Interviewer: How does a nanobody grip a helix whose exposed hydrophobic side chains lie among polar and acidic groups? That is the problem at this site on a DUF3768 domain-containing protein.

The target is: MRTLNDQLRQTGAGGRMVLTAGVAALPANEIGAILLAIADFDAFDGNNDPYDTHDCALLYVGDRQLLWKIDYYDRALMHLSPDASDPAVTIRVMTVMLPEEY

The starting nanobody is: EVQLVESGGGLVQPGGSLTLSCAASGFSISNAFMAWYRQAPGKKRELVAGIDADGGPIYMDSVKGRFTISRDNAKNSVYLQMNSLRAEDTAVYYCAAVSFSDDISKYWGQGTLVTVSS

The predicted pose of the binder on its target:
Amino acid sequence: MRTLNDQLRQTGAGGRMVLTAGVAALPANEIGAILLAIADFDAFDGNNDPYDTHDCALLYVGDRQLLWKIDYYDRALMHLSPDASDPAVTIRVMTVMLPEEY
Amino acid sequence: EVQLVESGGGLVQPGGSLTLSCAASGFSISNAFMAWYRQAPGKKRELVAGIDADGGPIYMDSVKGRFTISRDNAKNSVYLQMNSLRAEDTAVYYCAAVSFSDDISKYWGQGTLVTVSS
Repeated sequence: MRTLNDQLRQTGAGGRMVLTAGVAALPANEIGAILLAIADFDAFDGNNDPYDTHDCALLYVGDRQLLWKIDYYDRALMHLSPDASDPAVTIRVMTVMLPEEY
Repeated sequence: EVQLVESGGGLVQPGGSLTLSCAASGFSISNAFMAWYRQAPGKKRELVAGIDADGGPIYMDSVKGRFTISRDNAKNSVYLQMNSLRAEDTAVYYCAAVSFSDDISKYWGQGTLVTVSS
């Protein structure tokens, strides 16, 4: 779980990354800085990540607060994955959003 | 294989200048956000400068007016001109990229050391 989530967050490999409408409307240099800040994020703890899965967090990039979250779907994108730890049956989708879009 | 290869680091006196280069291979930087990060010993890696595909730059406050980021899409390269260097600019400098081609992908280079010392 955690290794696959970190790989997607840090590199974009192993899943899909999507931006919400609010994030996509930001200036292009801010979007780039946000995506690299998320890749570089390491402030997970027992309060914000109690299961140690590294699948969501809030962070600040400058004065702007961002939220990202990884969801686990089956290969048909119809339901939750039957086994989120198995990439053969899972599509990982990481969404980057403004907190008000959650 | 995607690679970002930094060069141009070295030892320089305070007030001096240095130009860092980052050569990209395995993807085109034409549609990418390119950035320089740095990491001083015992500190977190921090954004120094970034430049979007249209040439729009962003700088951290402490380097504004001293550092200039630029891109050369024909050479698939990005540069950081560092002027008026200070001891606190001592760090390993990393090139980083966000590619927006088919999927959003993120890449990091191996780093080049800059030491500002008398």

Designer: Every structure and binding effect here is computed, and none is measured. Numbering is sequential along each chain, without an antibody scheme. The binder's F33, Y37, A96, V98 and F100 cover the target helix around L35 and L36, while its framework K44 and R45 form salt bridges with target D42 and D40.

Interviewer: If the binder carried F33Y and G56A, would binding suffer?

Designer: Yes, it is predicted to. In CDR1, F33 lies against target N29, G32, A33 and L36, while G56 in CDR2 grazes N29. The variant has no reliable pose, and neither mutation can be blamed alone.

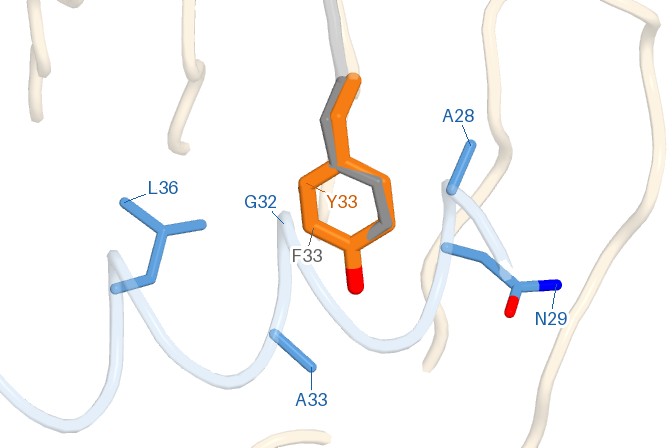
F33Y near target N29, G32 and L36, with the old side chain gray, the new one orange and target residues blue. Each close-up shows one of several predicted models, with close polar atoms joined by dashes; the text counts only contacts that most of the models share.

Interviewer: Should A97K with K106T, both in CDR3, go into affinity maturation?

Designer: No, predicted binding falls sharply. A97 hardly reaches the target, but K106 hydrogen-bonds to the backbone of target R9, T11 and L35. Without a trustworthy new pose, the cause stays open.

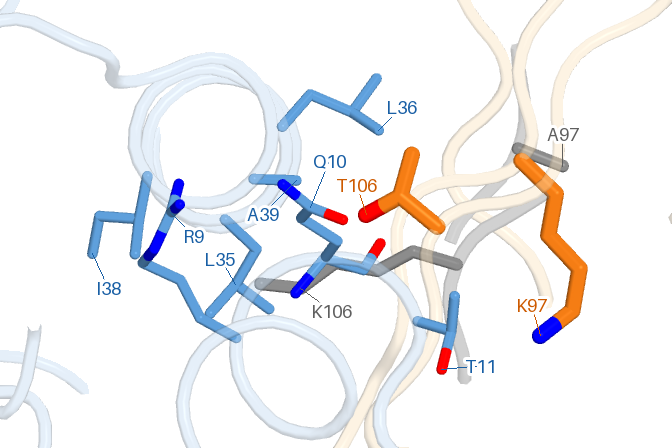
K106T and A97K laid onto the earlier pose, near target R9, T11 and L35.

Interviewer: Does D52L strengthen or weaken the complex?

Designer: It greatly weakens the modelled complex. In CDR2, D52 touches target A28 and hydrogen-bonds to the backbone of N29. Leucine may be too bulky or greasy there, though no dependable pose confirms this.

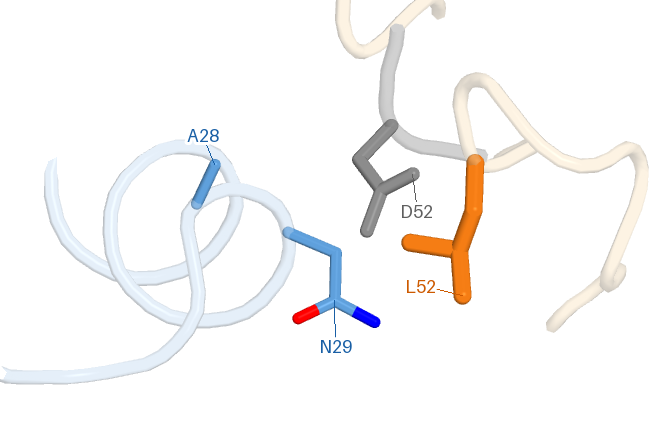
D52L beside target A28 and N29.

Interviewer: Do A96L, V98H and K106T give better affinity than the baseline?

Designer: No, far poorer predicted affinity. In CDR3, A96 and V98 both rest on target L36, so larger residues might crowd the helix. But K106 changes too, and the pose is unresolved.

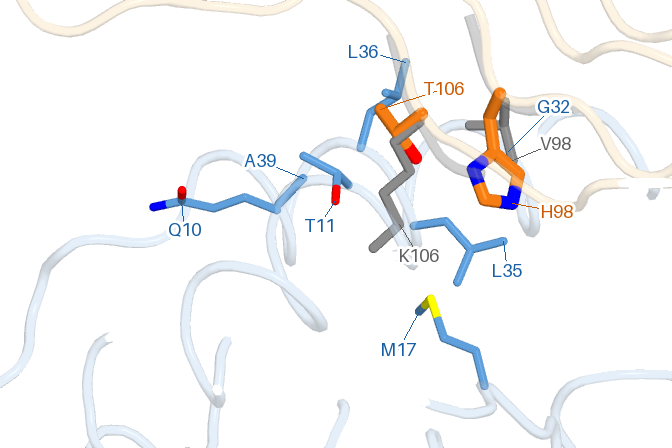
K106T and V98H laid onto the earlier pose, near target T11, L35 and L36.

Interviewer: Would swapping the baseline for K106W improve our hit?

Designer: No, it is a predicted setback. Lysine's flexible chain runs past target Q10, M17, L35 and A39. A broad, rigid indole may fit less easily, although its placement is uncertain.

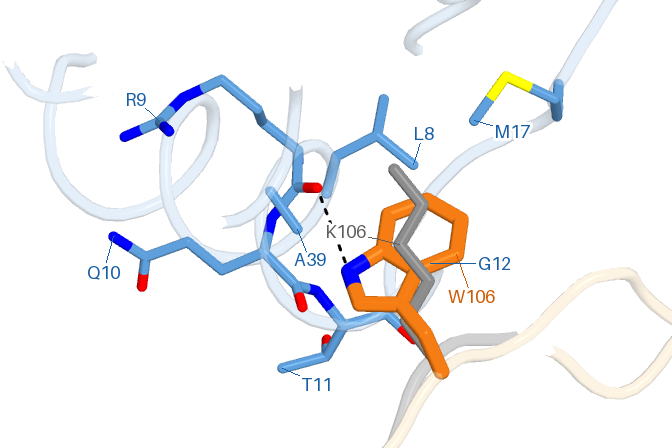
K106W near target Q10, T11 and M17.

Interviewer: Can you help me understand how F33L, V98L and K106E affect recognition?

Designer: Predicted recognition suffers badly. Two side chains touching target L36 change shape, and a negative charge replaces a hydrogen-bond donor. No convincing pose emerges, and their effects cannot be separated.

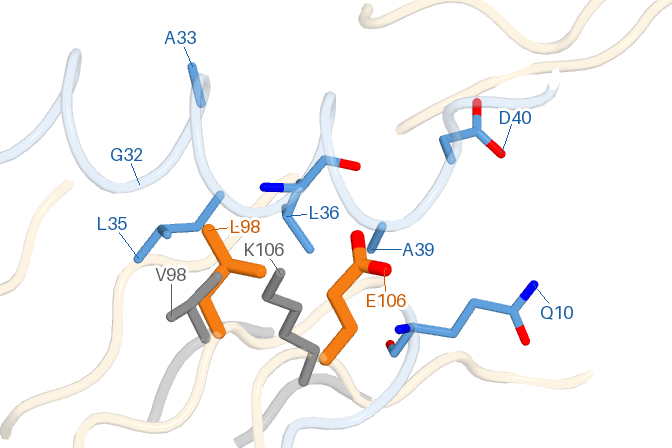
K106E and V98L laid onto the earlier pose, near target L35, L36 and D40.

Interviewer: Would binding suffer with K106H?

Designer: No, it is expected to hold steady, and the baseline stays. Histidine keeps the backbone bond to target T11 and contact with Q10, M17 and L35. The bonds to target R9 and L35 disappear, suggesting they are dispensable.

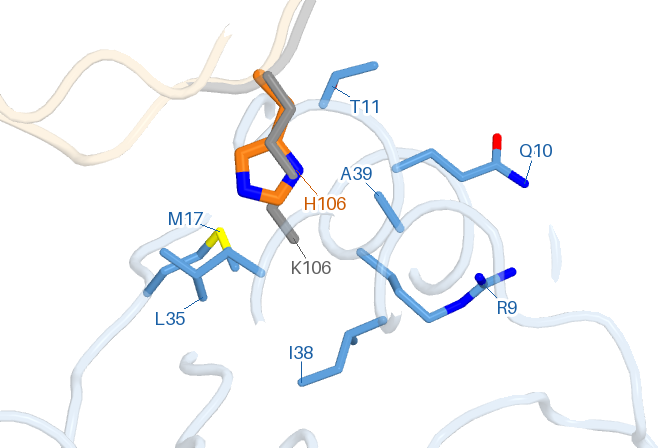
K106H among target Q10, T11, M17 and L35.

Interviewer: Does S105R belong in the maturation round?

Designer: Yes, it greatly boosts predicted binding and becomes the baseline. This CDR3 serine only brushes target T11, whereas arginine lies against the loop at G12 and A13 and hydrogen-bonds to G12's backbone. Its longer reach probably supplies an extra anchor.

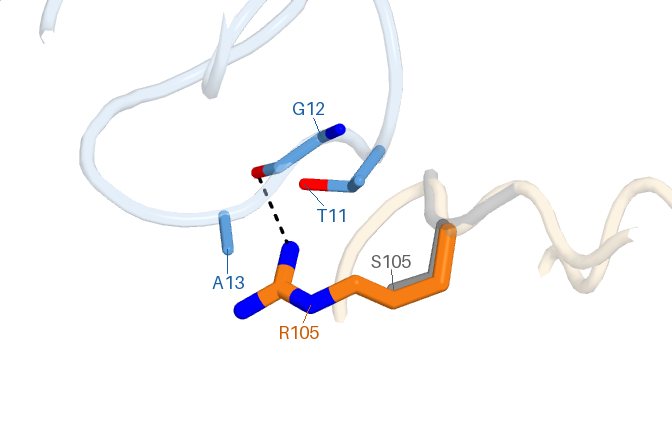
S105R beside target T11, G12 and A13.

Interviewer: Do F33Q, I58T and K106W make the complex stronger or weaker?

Designer: Much weaker in the prediction, with a different pose. Q33 leaves target L36 to bond with the backbone of L26 and A28, and W106 trades its backbone partner from target T11 to M17. Binder position 58 still touches target N29. The new bonds apparently cannot replace the old arrangement.

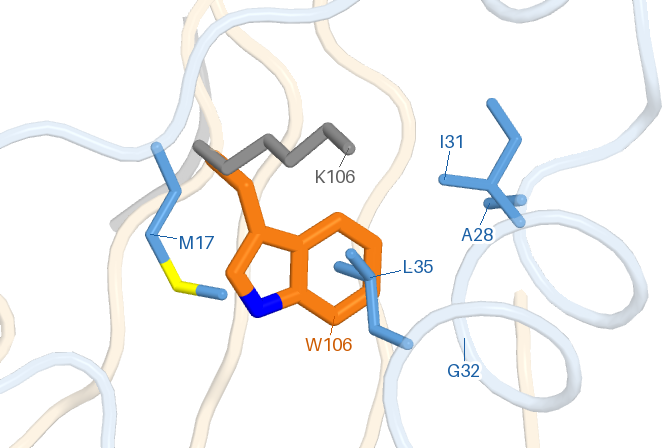
K106W near target M17, I31 and L35, with the old binder laid onto the new pose.

Interviewer: Does F33D with A97G beat the baseline's affinity?

Designer: No, computed affinity is far poorer. Aspartate puts a charge where an aromatic ring covers the target helix, and glycine may loosen CDR3. Lacking a credible pose, both explanations are tentative.

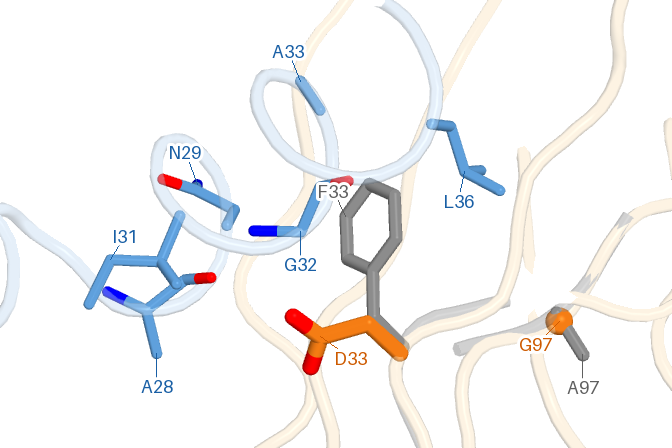
F33D and A97G laid onto the earlier pose, near target G32, A33 and L36.

Interviewer: Would adopting G56N, P57T and K106T improve our hit?

Designer: Yes, it is a predicted improvement, and all three carry forward. N56 still only grazes target N29, and T57 keeps the backbone bond to it. T106 holds target T11 but loses lysine's other contacts, so the contacts do not explain the gain.

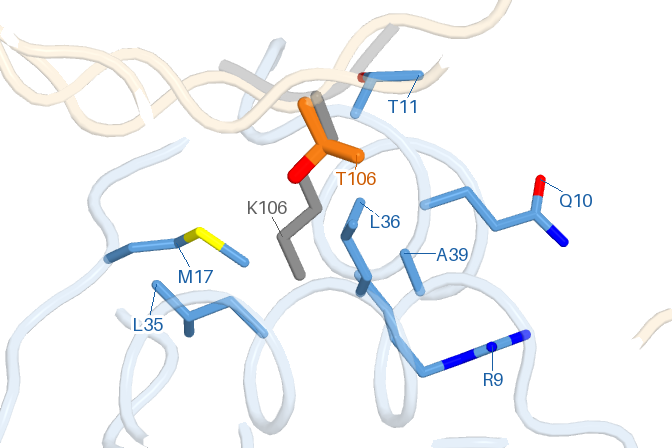
K106T near target T11, M17 and L35.

Interviewer: What does T106H do to recognition?

Designer: Modelled recognition suffers greatly. Histidine keeps target T11 and adds Q10, M17, L35 and A39, which leaves the loss unexplained. It matches lysine in an earlier step, but both the comparison and the surrounding sequence now differ.

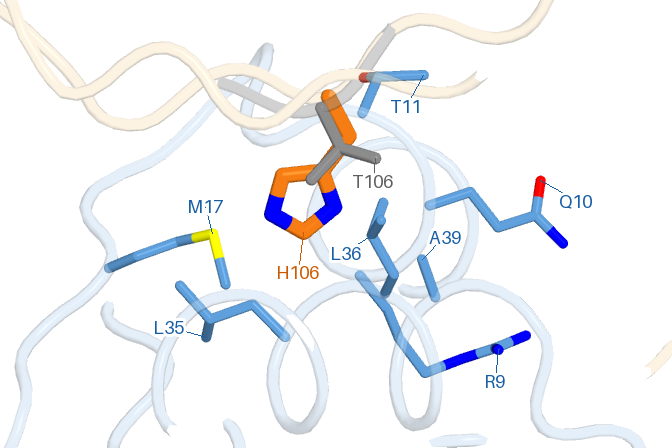
T106H among target Q10, T11, M17 and L35.

Interviewer: If D52S were made, would binding suffer?

Designer: No, predicted binding holds steady, and D52 stays. Serine still touches target A28 and N29 without the hydrogen bond. That suggests leucine's trouble here comes from size or hydrophobicity more than from the missing bond.

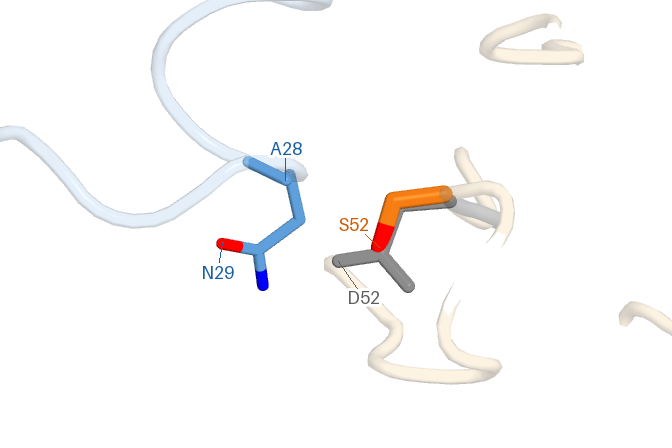
D52S beside target A28 and N29.

Interviewer: Should N56P and I104T go into maturation?

Designer: No, they severely undermine predicted binding. In CDR3, I104 touches M17 and L19 on a target strand, while the smaller, polar threonine keeps only M17. Binder T57 also loses its bond to target N29, perhaps because the neighbouring proline reshapes CDR2. Either loss could matter.

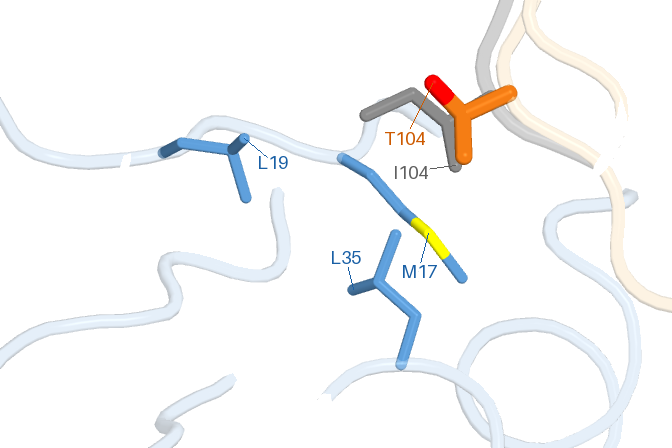
I104T near target M17, L19 and L35.

Interviewer: Does A97V strengthen the complex or weaken it?

Designer: It is predicted to weaken it greatly. Both residues scarcely meet target L36, so the contacts offer no explanation. Valine's branch might disturb the nanobody's own packing at the base of CDR3.

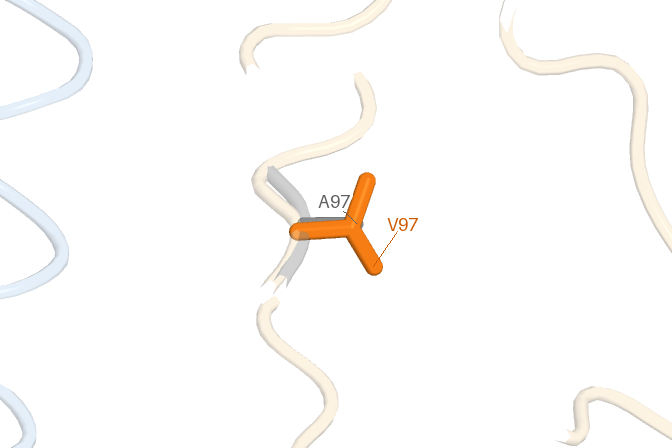
A97V, with no target residue close enough to draw.

Interviewer: Do A97S and I104V give better affinity?

Designer: No, expected affinity is poorer. S97 remains at the fringe of the interface, while V104 keeps target M17 and loses L19. Isoleucine's extra carbon may matter, though this step does not isolate it.

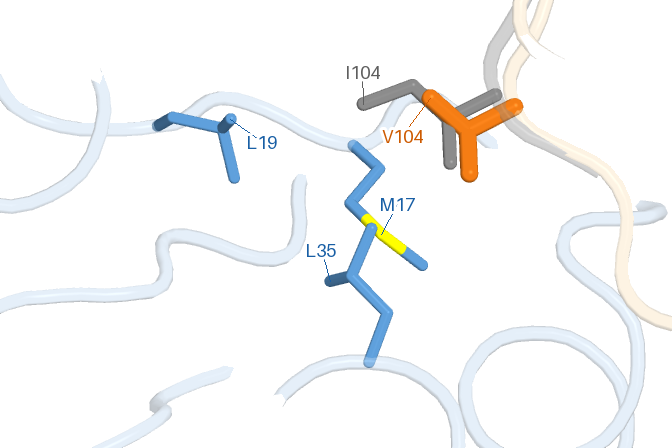
I104V near target M17, L19 and L35.

Interviewer: Would switching to T57P with T106L improve on the baseline?

Designer: Yes, the prediction improves, making this the baseline. The restored proline keeps the backbone bond to target N29. Leucine retains the bond to target T11 and adds contact with M17, L35 and L36. It plausibly suits that hydrophobic patch, but proline may share the credit.

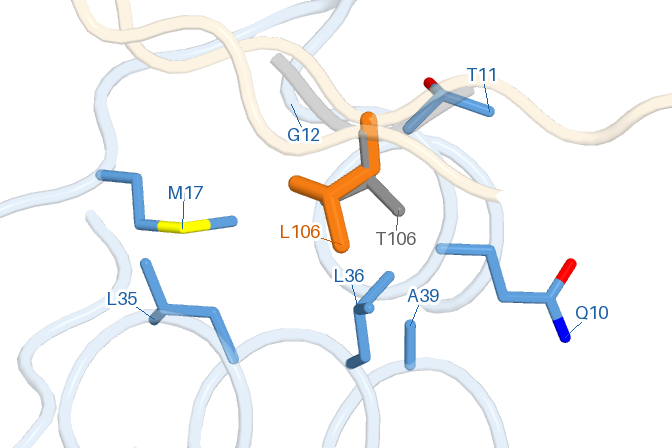
T106L among target T11, M17, L35 and L36.

Interviewer: How does N56L affect recognition?

Designer: Predicted recognition is essentially the same, so N56 stays. Either side chain merely skims target N29, which may explain the indifference.

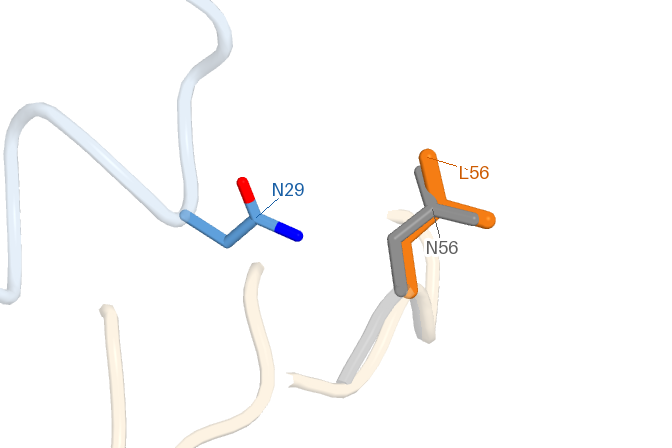
N56L beside target N29.

Interviewer: Which design ranks highest overall?

Designer: The one carrying G56N, S105R and K106L, with a confidently modelled interface and far better predicted binding than the start: EVQLVESGGGLVQPGGSLTLSCAASGFSISNAFMAWYRQAPGKKRELVAGIDADGNPIYMDSVKGRFTISRDNAKNSVYLQMNSLRAEDTAVYYCAAVSFSDDIRLYWGQGTLVTVSS

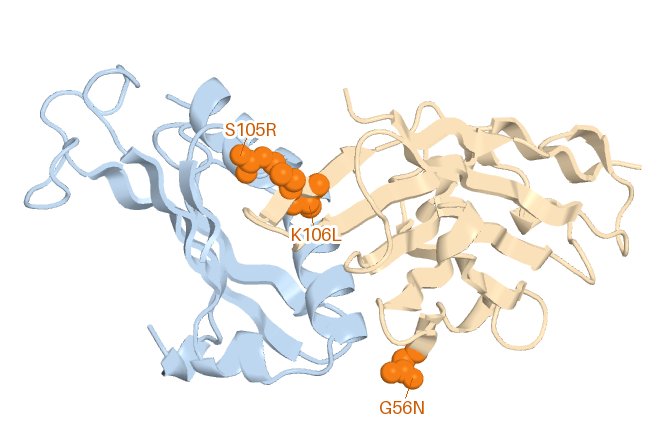
The whole final complex, with the target pale blue, the binder pale orange and side chains differing from the start as orange spheres.

Interviewer: What does this target want from a binder?

Designer: The predictions favor hydrophobic cover for the target helix around L35 and L36, supplied by binder F33, Y37, A96, V98, F100 and W108, with I104 reaching the strand. Binder K44 and R45 add salt bridges, though no step tests them.

They also favor arginine at binder position 105 to reach the target loop, and leucine at 106, in company with P57, keeping the backbone bond to target T11. Binder position 52 suits a small polar residue, 97 does best as alanine, and 56 accepts asparagine or leucine.

They disfavor leucine at 52, valine at 97, tryptophan at 106, and histidine there in place of threonine. Replacing F33 or V98, or shortening I104, also looks risky, although that evidence comes only from combined mutations.